# Side-chain variation in a minibinder against ribosomal protein uS8

An arginine projects from a loop of the small ribosomal subunit protein uS8 of *Phocaeicola vulgatus*, offering a binder both a charged, hydrogen-bonding tip and an aliphatic stem. Beside it, the target's strands present a mixture of hydrophobic, polar and charged side chains. Mutants of an 87-residue helical minibinder are compared at this site. Every judgment of binding rests on the calculated quality of a predicted interface, so neither structures nor outcomes are measured.

Target sequence: MTDPIADYLTRLRNAISAKHRVVEVPASNLKKEITKILFDKGYILNYKFVEDGPQGTIKVALKYDSVNKVNAIKKLIRVSTPGLRKYTGYKDMPRVINGLGIAIISTSKGVMTNKEAAELKIGGEVLCYVY

Starting binder sequence: SPERERVLEYVERLKNAPLGEVAEVAREFNNEFFGGTGAKFIDAFEKFSEETQQKIVDEARKVDASGDPWAPLLTLLELIEYVVSQQ

The predicted pose of the binder on its target:
Amino acid sequence: MTDPIADYLTRLRNAISAKHRVVEVPASNLKKEITKILFDKGYILNYKFVEDGPQGTIKVALKYDSVNKVNAIKKLIRVSTPGLRKYTGYKDMPRVINGLGIAIISTSKGVMTNKEAAELKIGGEVLCYVY
Amino acid sequence: SPERERVLEYVERLKNAPLGEVAEVAREFNNEFFGGTGAKFIDAFEKFSEETQQKIVDEARKVDASGDPWAPLLTLLELIEYVVSQQ
Repeated sequence: MTDPIADYLTRLRNAISAKHRVVEVPASNLKKEITKILFDKGYILNYKFVEDGPQGTIKVALKYDSVNKVNAIKKLIRVSTPGLRKYTGYKDMPRVINGLGIAIISTSKGVMTNKEAAELKIGGEVLCYVY
Repeated sequence: SPERERVLEYVERLKNAPLGEVAEVAREFNNEFFGGTGAKFIDAFEKFSEETQQKIVDEARKVDASGDPWAPLLTLLELIEYVVSQQ
């Protein structure tokens, strides 16, 4: 059983643990949408979608605090997996670290944060938590 | 690798550039490796006071590139973003 999202999150965690500044992973539409949210919410410094093959590559610049060298990402938690899918309604949206983190939700209107999904009053598949 | 060598060329340019040329170095680096997604922060840097610009550049220049060649240029961008967030 393969889980490309879990693989992406693991590669990010490993790069963070190793204090790497740049990480490259194989692209997919879902990974690209997650990456855009990570950038928009300030968890990564920058990114690029590189067209270097049929699938392409996502290049991510990780963000570290200049004072304490701690990455902007504290945790990446895979939630819904191929072996056990996890869904939520808009009324039951998770609070990640009392609102200090986010849940990334795949919905009928696209991939978005738990806050955005709640504002639109739609639910979806909970892909991961980030804080 | 060719990418590592290109990045180190930018590090050398960052170390040697006059303060007034640093934004161009950062912009070229960003365009080559990350497209235009960080450009708005580089535009903000040009509007900072000369004192603030110099402090940011001084901190980025202290960063060691030997272990990770990306570190000085990405630290520059992180510091710019931090200053923007304080305004």

In the starting model, binder helix 5 lies across target Arg21, Leu45 and the loop around Lys63. Helices 2 and 3 meet the target strand bearing Asn46, Tyr47 and Lys48, while helix 1 reaches target Lys59. Each mutant is made from and compared with the reference, the best design up to that point.

## Glu78Met

The Glu78Met mutant scores about level with the starting design, which remains the reference. Glu78, on binder helix 5, forms a salt bridge with target Arg21, lies against Leu45, Lys63 and Tyr64, and hydrogen-bonds to the Tyr64 backbone. Methionine keeps only the Leu45 and Lys63 contacts, and binder Trp70 loses touch with Arg21. A long, flexible nonpolar chain apparently compensates for the missing polar interactions.

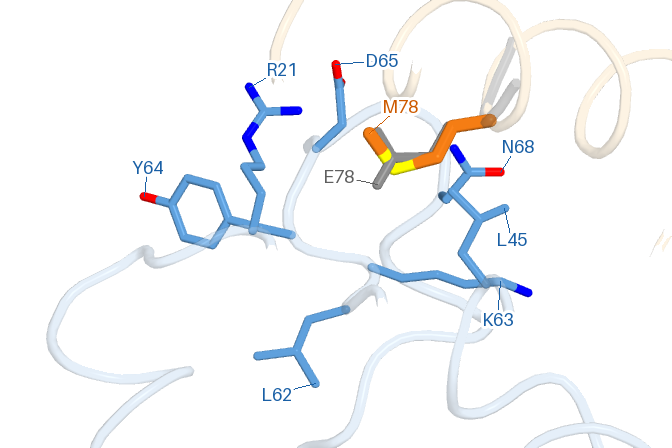
Glu78Met near target Arg21, Leu45, Lys63 and Tyr64, with the old side chain in gray, the new one in orange and target residues in blue. Throughout, dashed lines are the polar contacts of just the one model drawn; some don't hold up in repeat predictions, and the text doesn't count them.

## Thr37Asn

Thr37Asn is favored by the calculation and is carried forward. At this helix 3 position, both residues rest against target Tyr47 and hydrogen-bond to its backbone, but the bond to target Asn46 now comes from the binder's main chain. Binder Asp68 loses its hydrogen bond to the target Arg21 backbone, and Glu78 its contact with target Lys63. The amide may fit the strand better, although the contacts alone do not explain the gain.

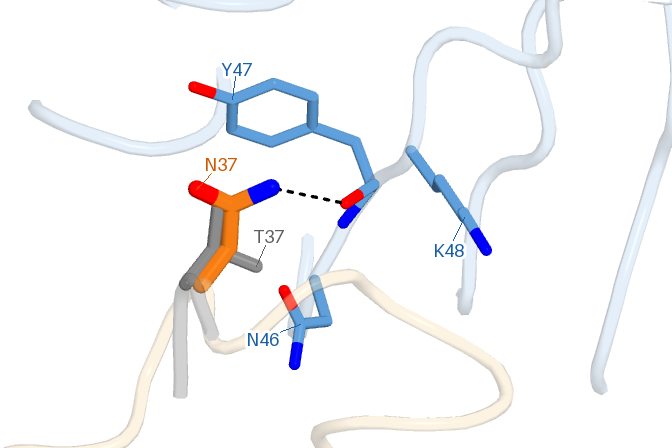
Thr37Asn beside target Asn46, Tyr47 and Lys48.

## Glu3Gly

Glu3Gly gives a far poorer predicted binder than the reference. The helix 1 glutamate forms a salt bridge with target Lys59, despite lying near the like-charged Glu24, whereas glycine makes no stable target contact. Binder helix 3 rearranges its contacts: Gly38 replaces Asn37 in bonding to target Asn46, and Lys40 and Phe41 meet target Phe39 and Leu45, respectively. These gains seem insufficient to offset the lost ion pair and glycine's low helix propensity.

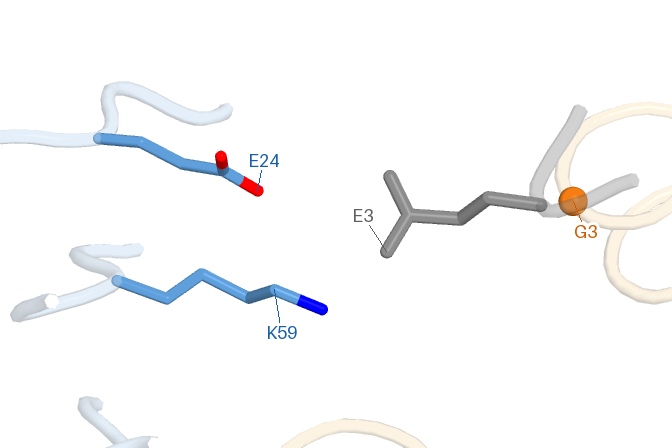
Glu3Gly with target Glu24 and Lys59.

## Glu78Leu

With Glu78Leu, the design scores below the reference. Leucine touches target Leu45 and Ser66 but gives up the Arg21 salt bridge and the Tyr64 contacts. Binder Asp68 now pairs with Arg21 and Ala71 rests against it, while binder Thr75 and Leu79 lose their contacts with target Arg21 and Ser66. Since methionine is tolerated in the starting design, leucine's shorter, branched shape is a likelier cause than loss of charge alone.

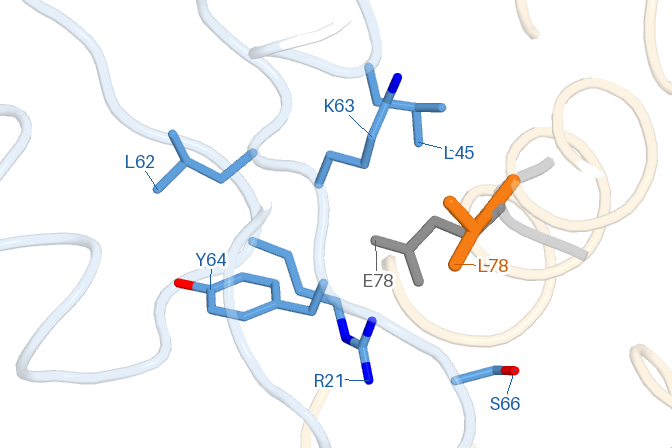
Glu78Leu among target Arg21, Leu45, Tyr64 and Ser66.

## Glu3Arg

The calculation strongly disfavors Glu3Arg. The complex cannot be modelled with confidence, so no new contacts can be assigned. Arginine might in principle pair with target Glu24, but it replaces the partner of target Lys59 with a like charge. Together with the glycine result, this suggests that the original salt bridge helps position the binder.

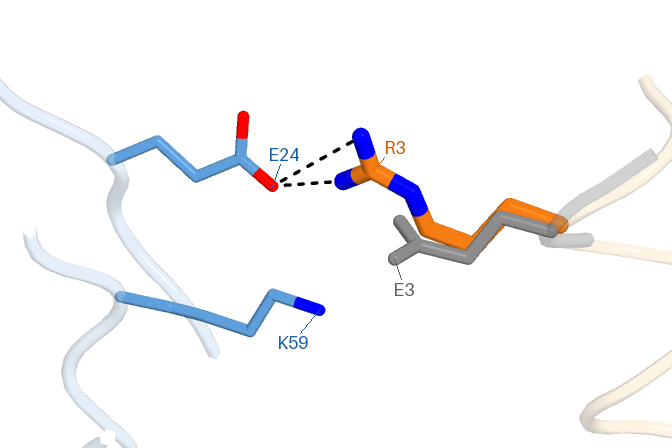
Glu3Arg near target Glu24 and Lys59.

## Asn37Phe

Asn37Phe scores far below the reference. Where asparagine hydrogen-bonds along the target strand at Asn46 and Tyr47, the mutant has no reliably predicted binding mode. A bulky ring without hydrogen-bonding groups is probably a poor match for the exposed backbone there.

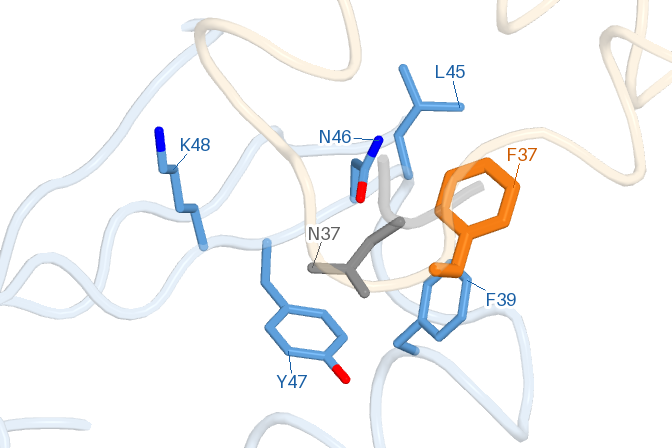
Asn37Phe with target Phe39, Asn46 and Tyr47.

## Ala71Gln

Ala71Gln is neither favored nor disfavored, and is not retained. In the reference, this helix 5 alanine only grazes target Arg21. Glutamine lies along the arginine and hydrogen-bonds to it, but binder Thr75 loses its own bond to the same residue, in what looks like an even exchange.

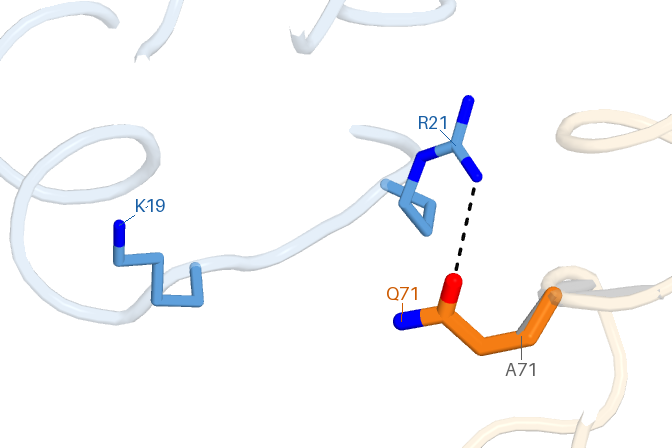
Ala71Gln beside target Lys19 and Arg21.

## Ala71Leu

The Ala71Leu mutant is a much poorer predicted binder. Leucine makes fuller contact with target Arg21 than alanine does, but binder Asp68 and Thr75 lose their interactions with that arginine, and binder Asn37 loses its backbone bond to target Asn46. Unlike glutamine, leucine may crowd out the arginine's polar neighbours without supplying a hydrogen bond in return.

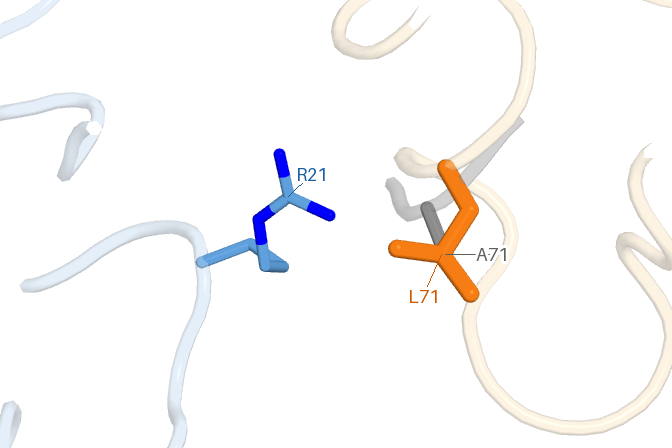
Ala71Leu next to target Arg21.

## Gly35Val

Gly35Val is disfavored by the calculation. The glycine, in the loop between binder helices 2 and 3, only brushes target Lys48. Valine settles against target Tyr47 and forms a main-chain hydrogen bond with it, while binder Asn37 loses its contacts with Asn46 and Tyr47. The new interaction seems to displace a more useful arrangement.

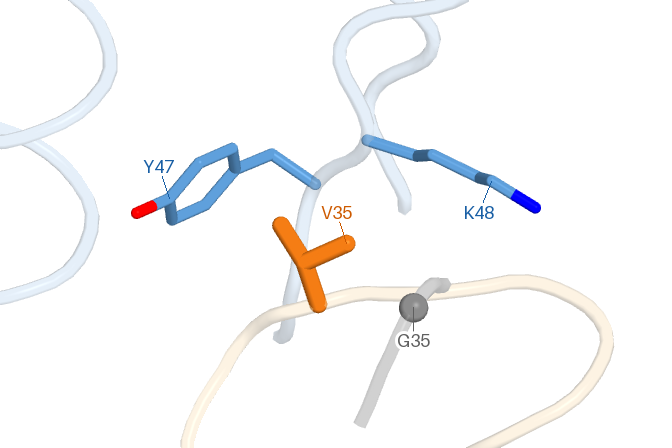
Gly35Val with target Tyr47 and Lys48.

## Asn37Tyr

Asn37Tyr yields a poorer predicted binder than the reference. Tyrosine still leans on target Tyr47, but the hydrogen bonds to Asn46 and the Tyr47 backbone disappear; elsewhere, binder Glu78 regains contact with target Lys63. The penalty is milder than for phenylalanine, yet both results point to a preference for a compact polar residue.

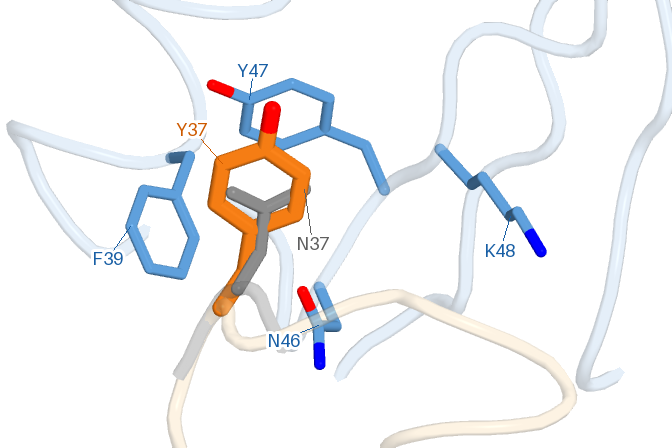
Asn37Tyr near target Phe39, Asn46 and Tyr47.

## Thr75Asp

The Thr75Asp mutant scores about the same as the reference, so threonine stays. On helix 5, a hydrogen bond to target Arg21 gives way to salt bridges with target Arg21 and Lys69. The added charge pairing brings no evident benefit, perhaps because the cost of desolvating the carboxylate offsets it.

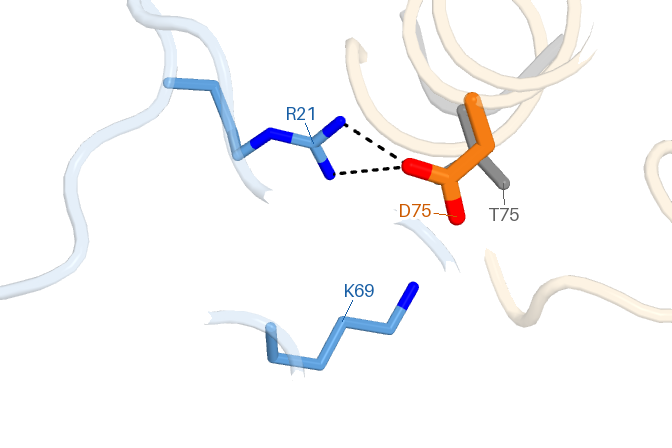
Thr75Asp with target Arg21 and Lys69.

## Phe33Trp

Phe33Trp is heavily disfavored by the calculation. The helix 2 phenylalanine makes only glancing contact with target Lys48 and Lys59, yet with tryptophan the binder's placement becomes uncertain. Such slight contacts do not explain the result; the larger ring may disturb the binder's own packing.

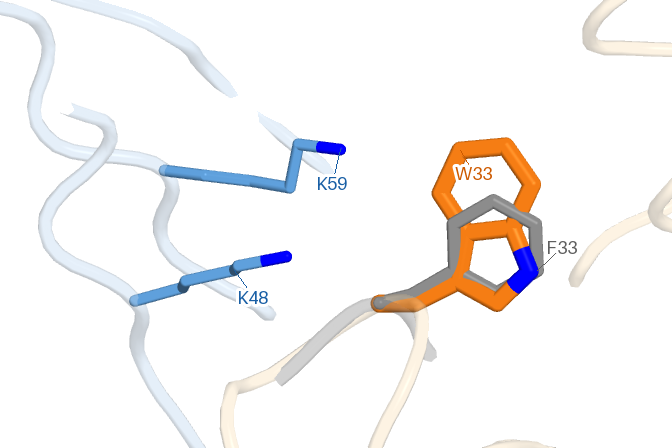
Phe33Trp beside target Lys48 and Lys59.

## Glu81Asp

Glu81Asp scores far above the reference and joins Thr37Asn in the design. The shorter helix 5 side chain keeps the salt bridge with target Lys63 while leaving Leu45. On binder helix 3, Lys40 and Phe41 gain contact with target Phe39, and the backbone bond to target Asn46 passes from Asn37 to Gly38. A shorter link to Lys63 may let the binder seat better, though similar helix 3 contacts appear with Glu3Gly and so do not guarantee a gain.

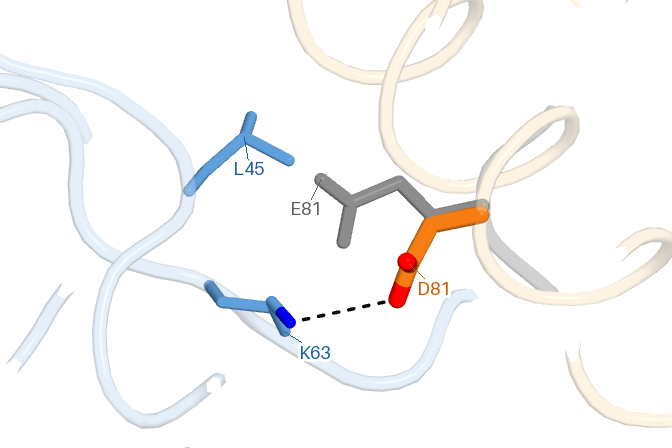
Glu81Asp near target Leu45 and Lys63.

## Leu79Phe

Leu79Phe leaves predicted binding essentially unchanged and is not carried forward. Leucine, on helix 5, scarcely reaches target Ser66 in the current reference, whereas phenylalanine rests against it. A small polar loop residue presumably offers the ring little hydrophobic surface to bury.

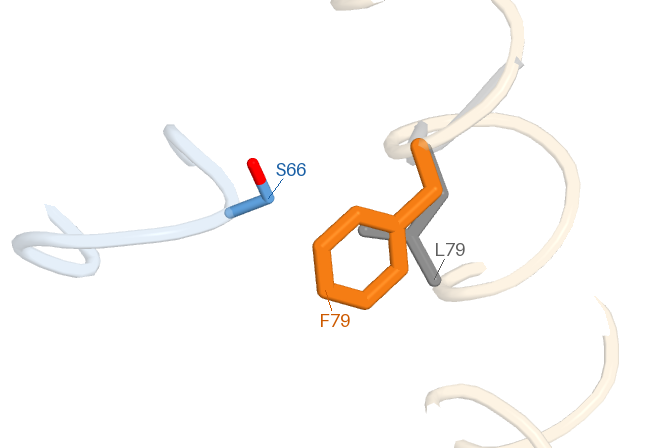
Leu79Phe next to target Ser66.

## Phe34Gln

The Phe34Gln mutant scores far below the reference. Phenylalanine extends from helix 2 onto a patch formed by target Asn46, Tyr47, Lys59 and Ala61; with glutamine, no dependable model of the complex emerges. The ring probably serves as an anchor that a flexible polar side chain cannot replace.

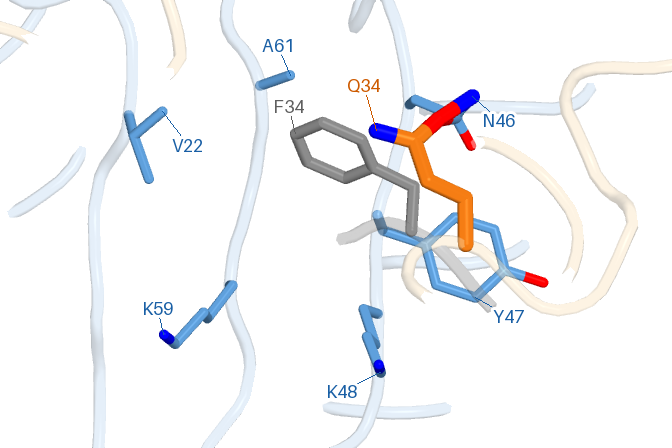
Phe34Gln among target Asn46, Tyr47, Lys59 and Ala61.

## Leu74Pro

Leu74Pro makes for a far poorer predicted binder. Leucine nestles against target Arg21, Leu45 and Ala61, while proline hardly reaches the first two, and binder Asp68 also loses contact with Arg21. Proline lacks a backbone amide hydrogen, so distortion of helix 5 may compound the lost hydrophobic packing.

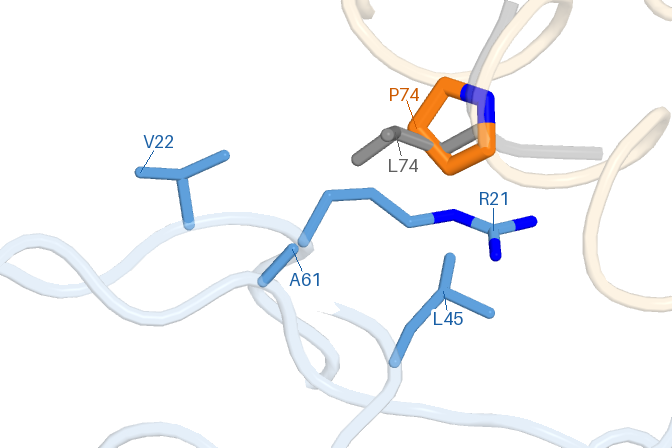
Leu74Pro with target Arg21, Val22, Leu45 and Ala61.

## Glu78Gly

The calculation sharply disfavors Glu78Gly. The salt bridge to target Arg21 and the contacts with Tyr64 vanish, leaving a faint touch on Leu45, although binder Ala71 gains contact with Arg21. Read alongside methionine and leucine, each tested in an earlier reference, this suggests that side-chain reach matters here. Glycine may also loosen the helix.

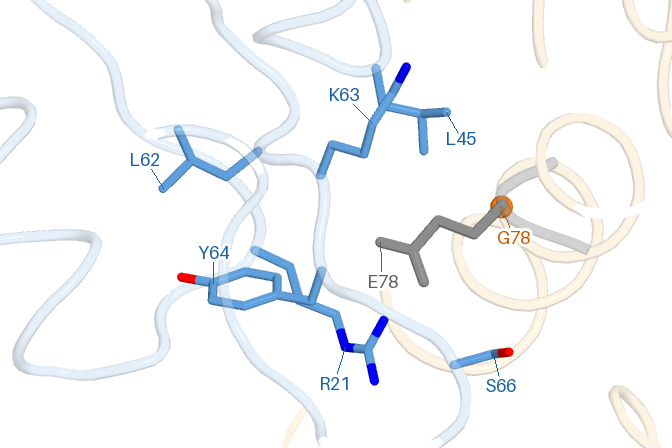
Glu78Gly near target Arg21, Leu45, Lys63 and Tyr64.

## Gly38Thr

With Gly38Thr, the design scores far below the reference. The helix 3 glycine bonds to target Asn46 through its backbone. Threonine both touches and hydrogen-bonds to Asn46, but binder Lys40 and Phe41 leave target Phe39, and binder Asn37 meets Phe39 while losing its bond to the target Tyr47 backbone. The branched side chain probably wedges the helix out of position.

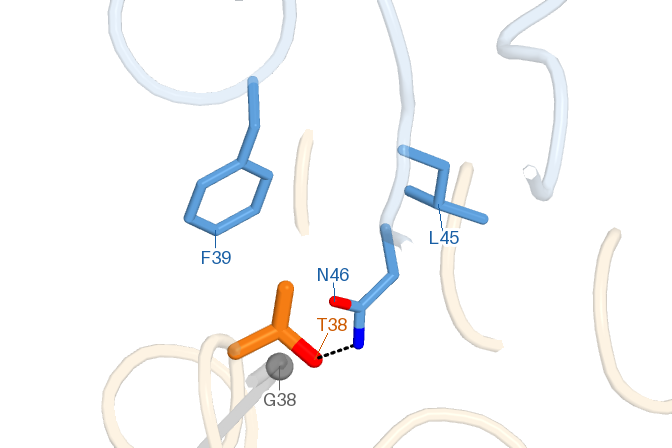
Gly38Thr beside target Phe39, Leu45 and Asn46.

## Phe41Tyr

Phe41Tyr gives a better predicted binder and is retained. The helix 3 ring stays against target Phe39 and Leu45, and tyrosine adds a hydrogen bond to the Leu45 backbone. Binder Asn37 also gains a hydrogen bond to the side chain of target Tyr47. The hydroxyl appears to satisfy a backbone group at no cost to the existing packing.

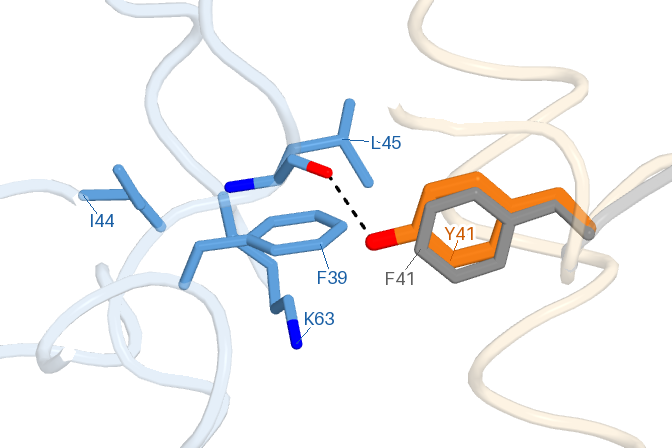
Phe41Tyr with target Phe39, Ile44, Leu45 and Lys63.

## Thr37Asn/Phe41Tyr/Glu81Asp

The best design of the series carries Thr37Asn/Phe41Tyr/Glu81Asp. It scores far above the starting design, and its interface is predicted with confidence.

Final binder sequence: SPERERVLEYVERLKNAPLGEVAEVAREFNNEFFGGNGAKYIDAFEKFSEETQQKIVDEARKVDASGDPWAPLLTLLELIDYVVSQQ

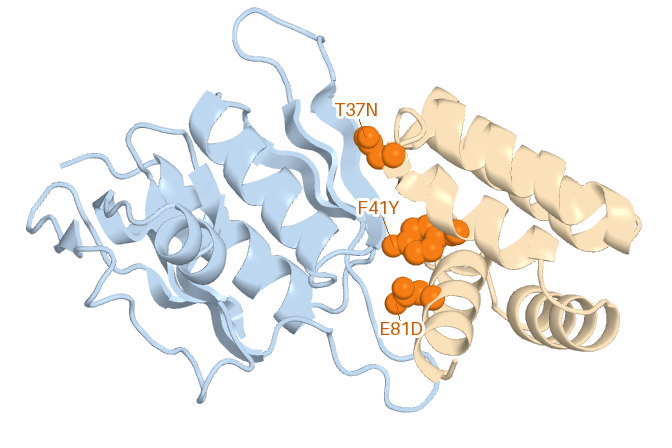
The whole final complex, with the target in pale blue, the binder in pale orange and the side chains of Thr37Asn/Phe41Tyr/Glu81Asp as orange spheres.

The predictions favor a binder that covers the target's strands with hydrophobic side chains and pairs acids with the flanking lysines. Binder position 34 calls for an aromatic ring against target Tyr47 and Ala61, position 74 for leucine against Arg21, Leu45 and Ala61, and position 41 for a tyrosine that combines packing with a hydrogen bond to the target backbone. Glutamate at binder position 3 suits target Lys59, and aspartate at 81 is preferred to glutamate opposite target Lys63. Binder position 78 appears to need length, supplied by glutamate or methionine. Close to target Asn46 and Tyr47, the preferred binder residues are compact: asparagine at 37 and glycine at 35 and 38.

In the binder, the calculations argue against aromatic rings at 37, branched residues at 35 and 38, tryptophan at 33, glutamine at 34, leucine at 71 or 78, proline at 74, glycine at 78 and loss of the acid at 3. New contacts from positions 71, 75 and 79 bring no predicted advantage. An added interaction seems most useful when it leaves the neighbouring ones intact.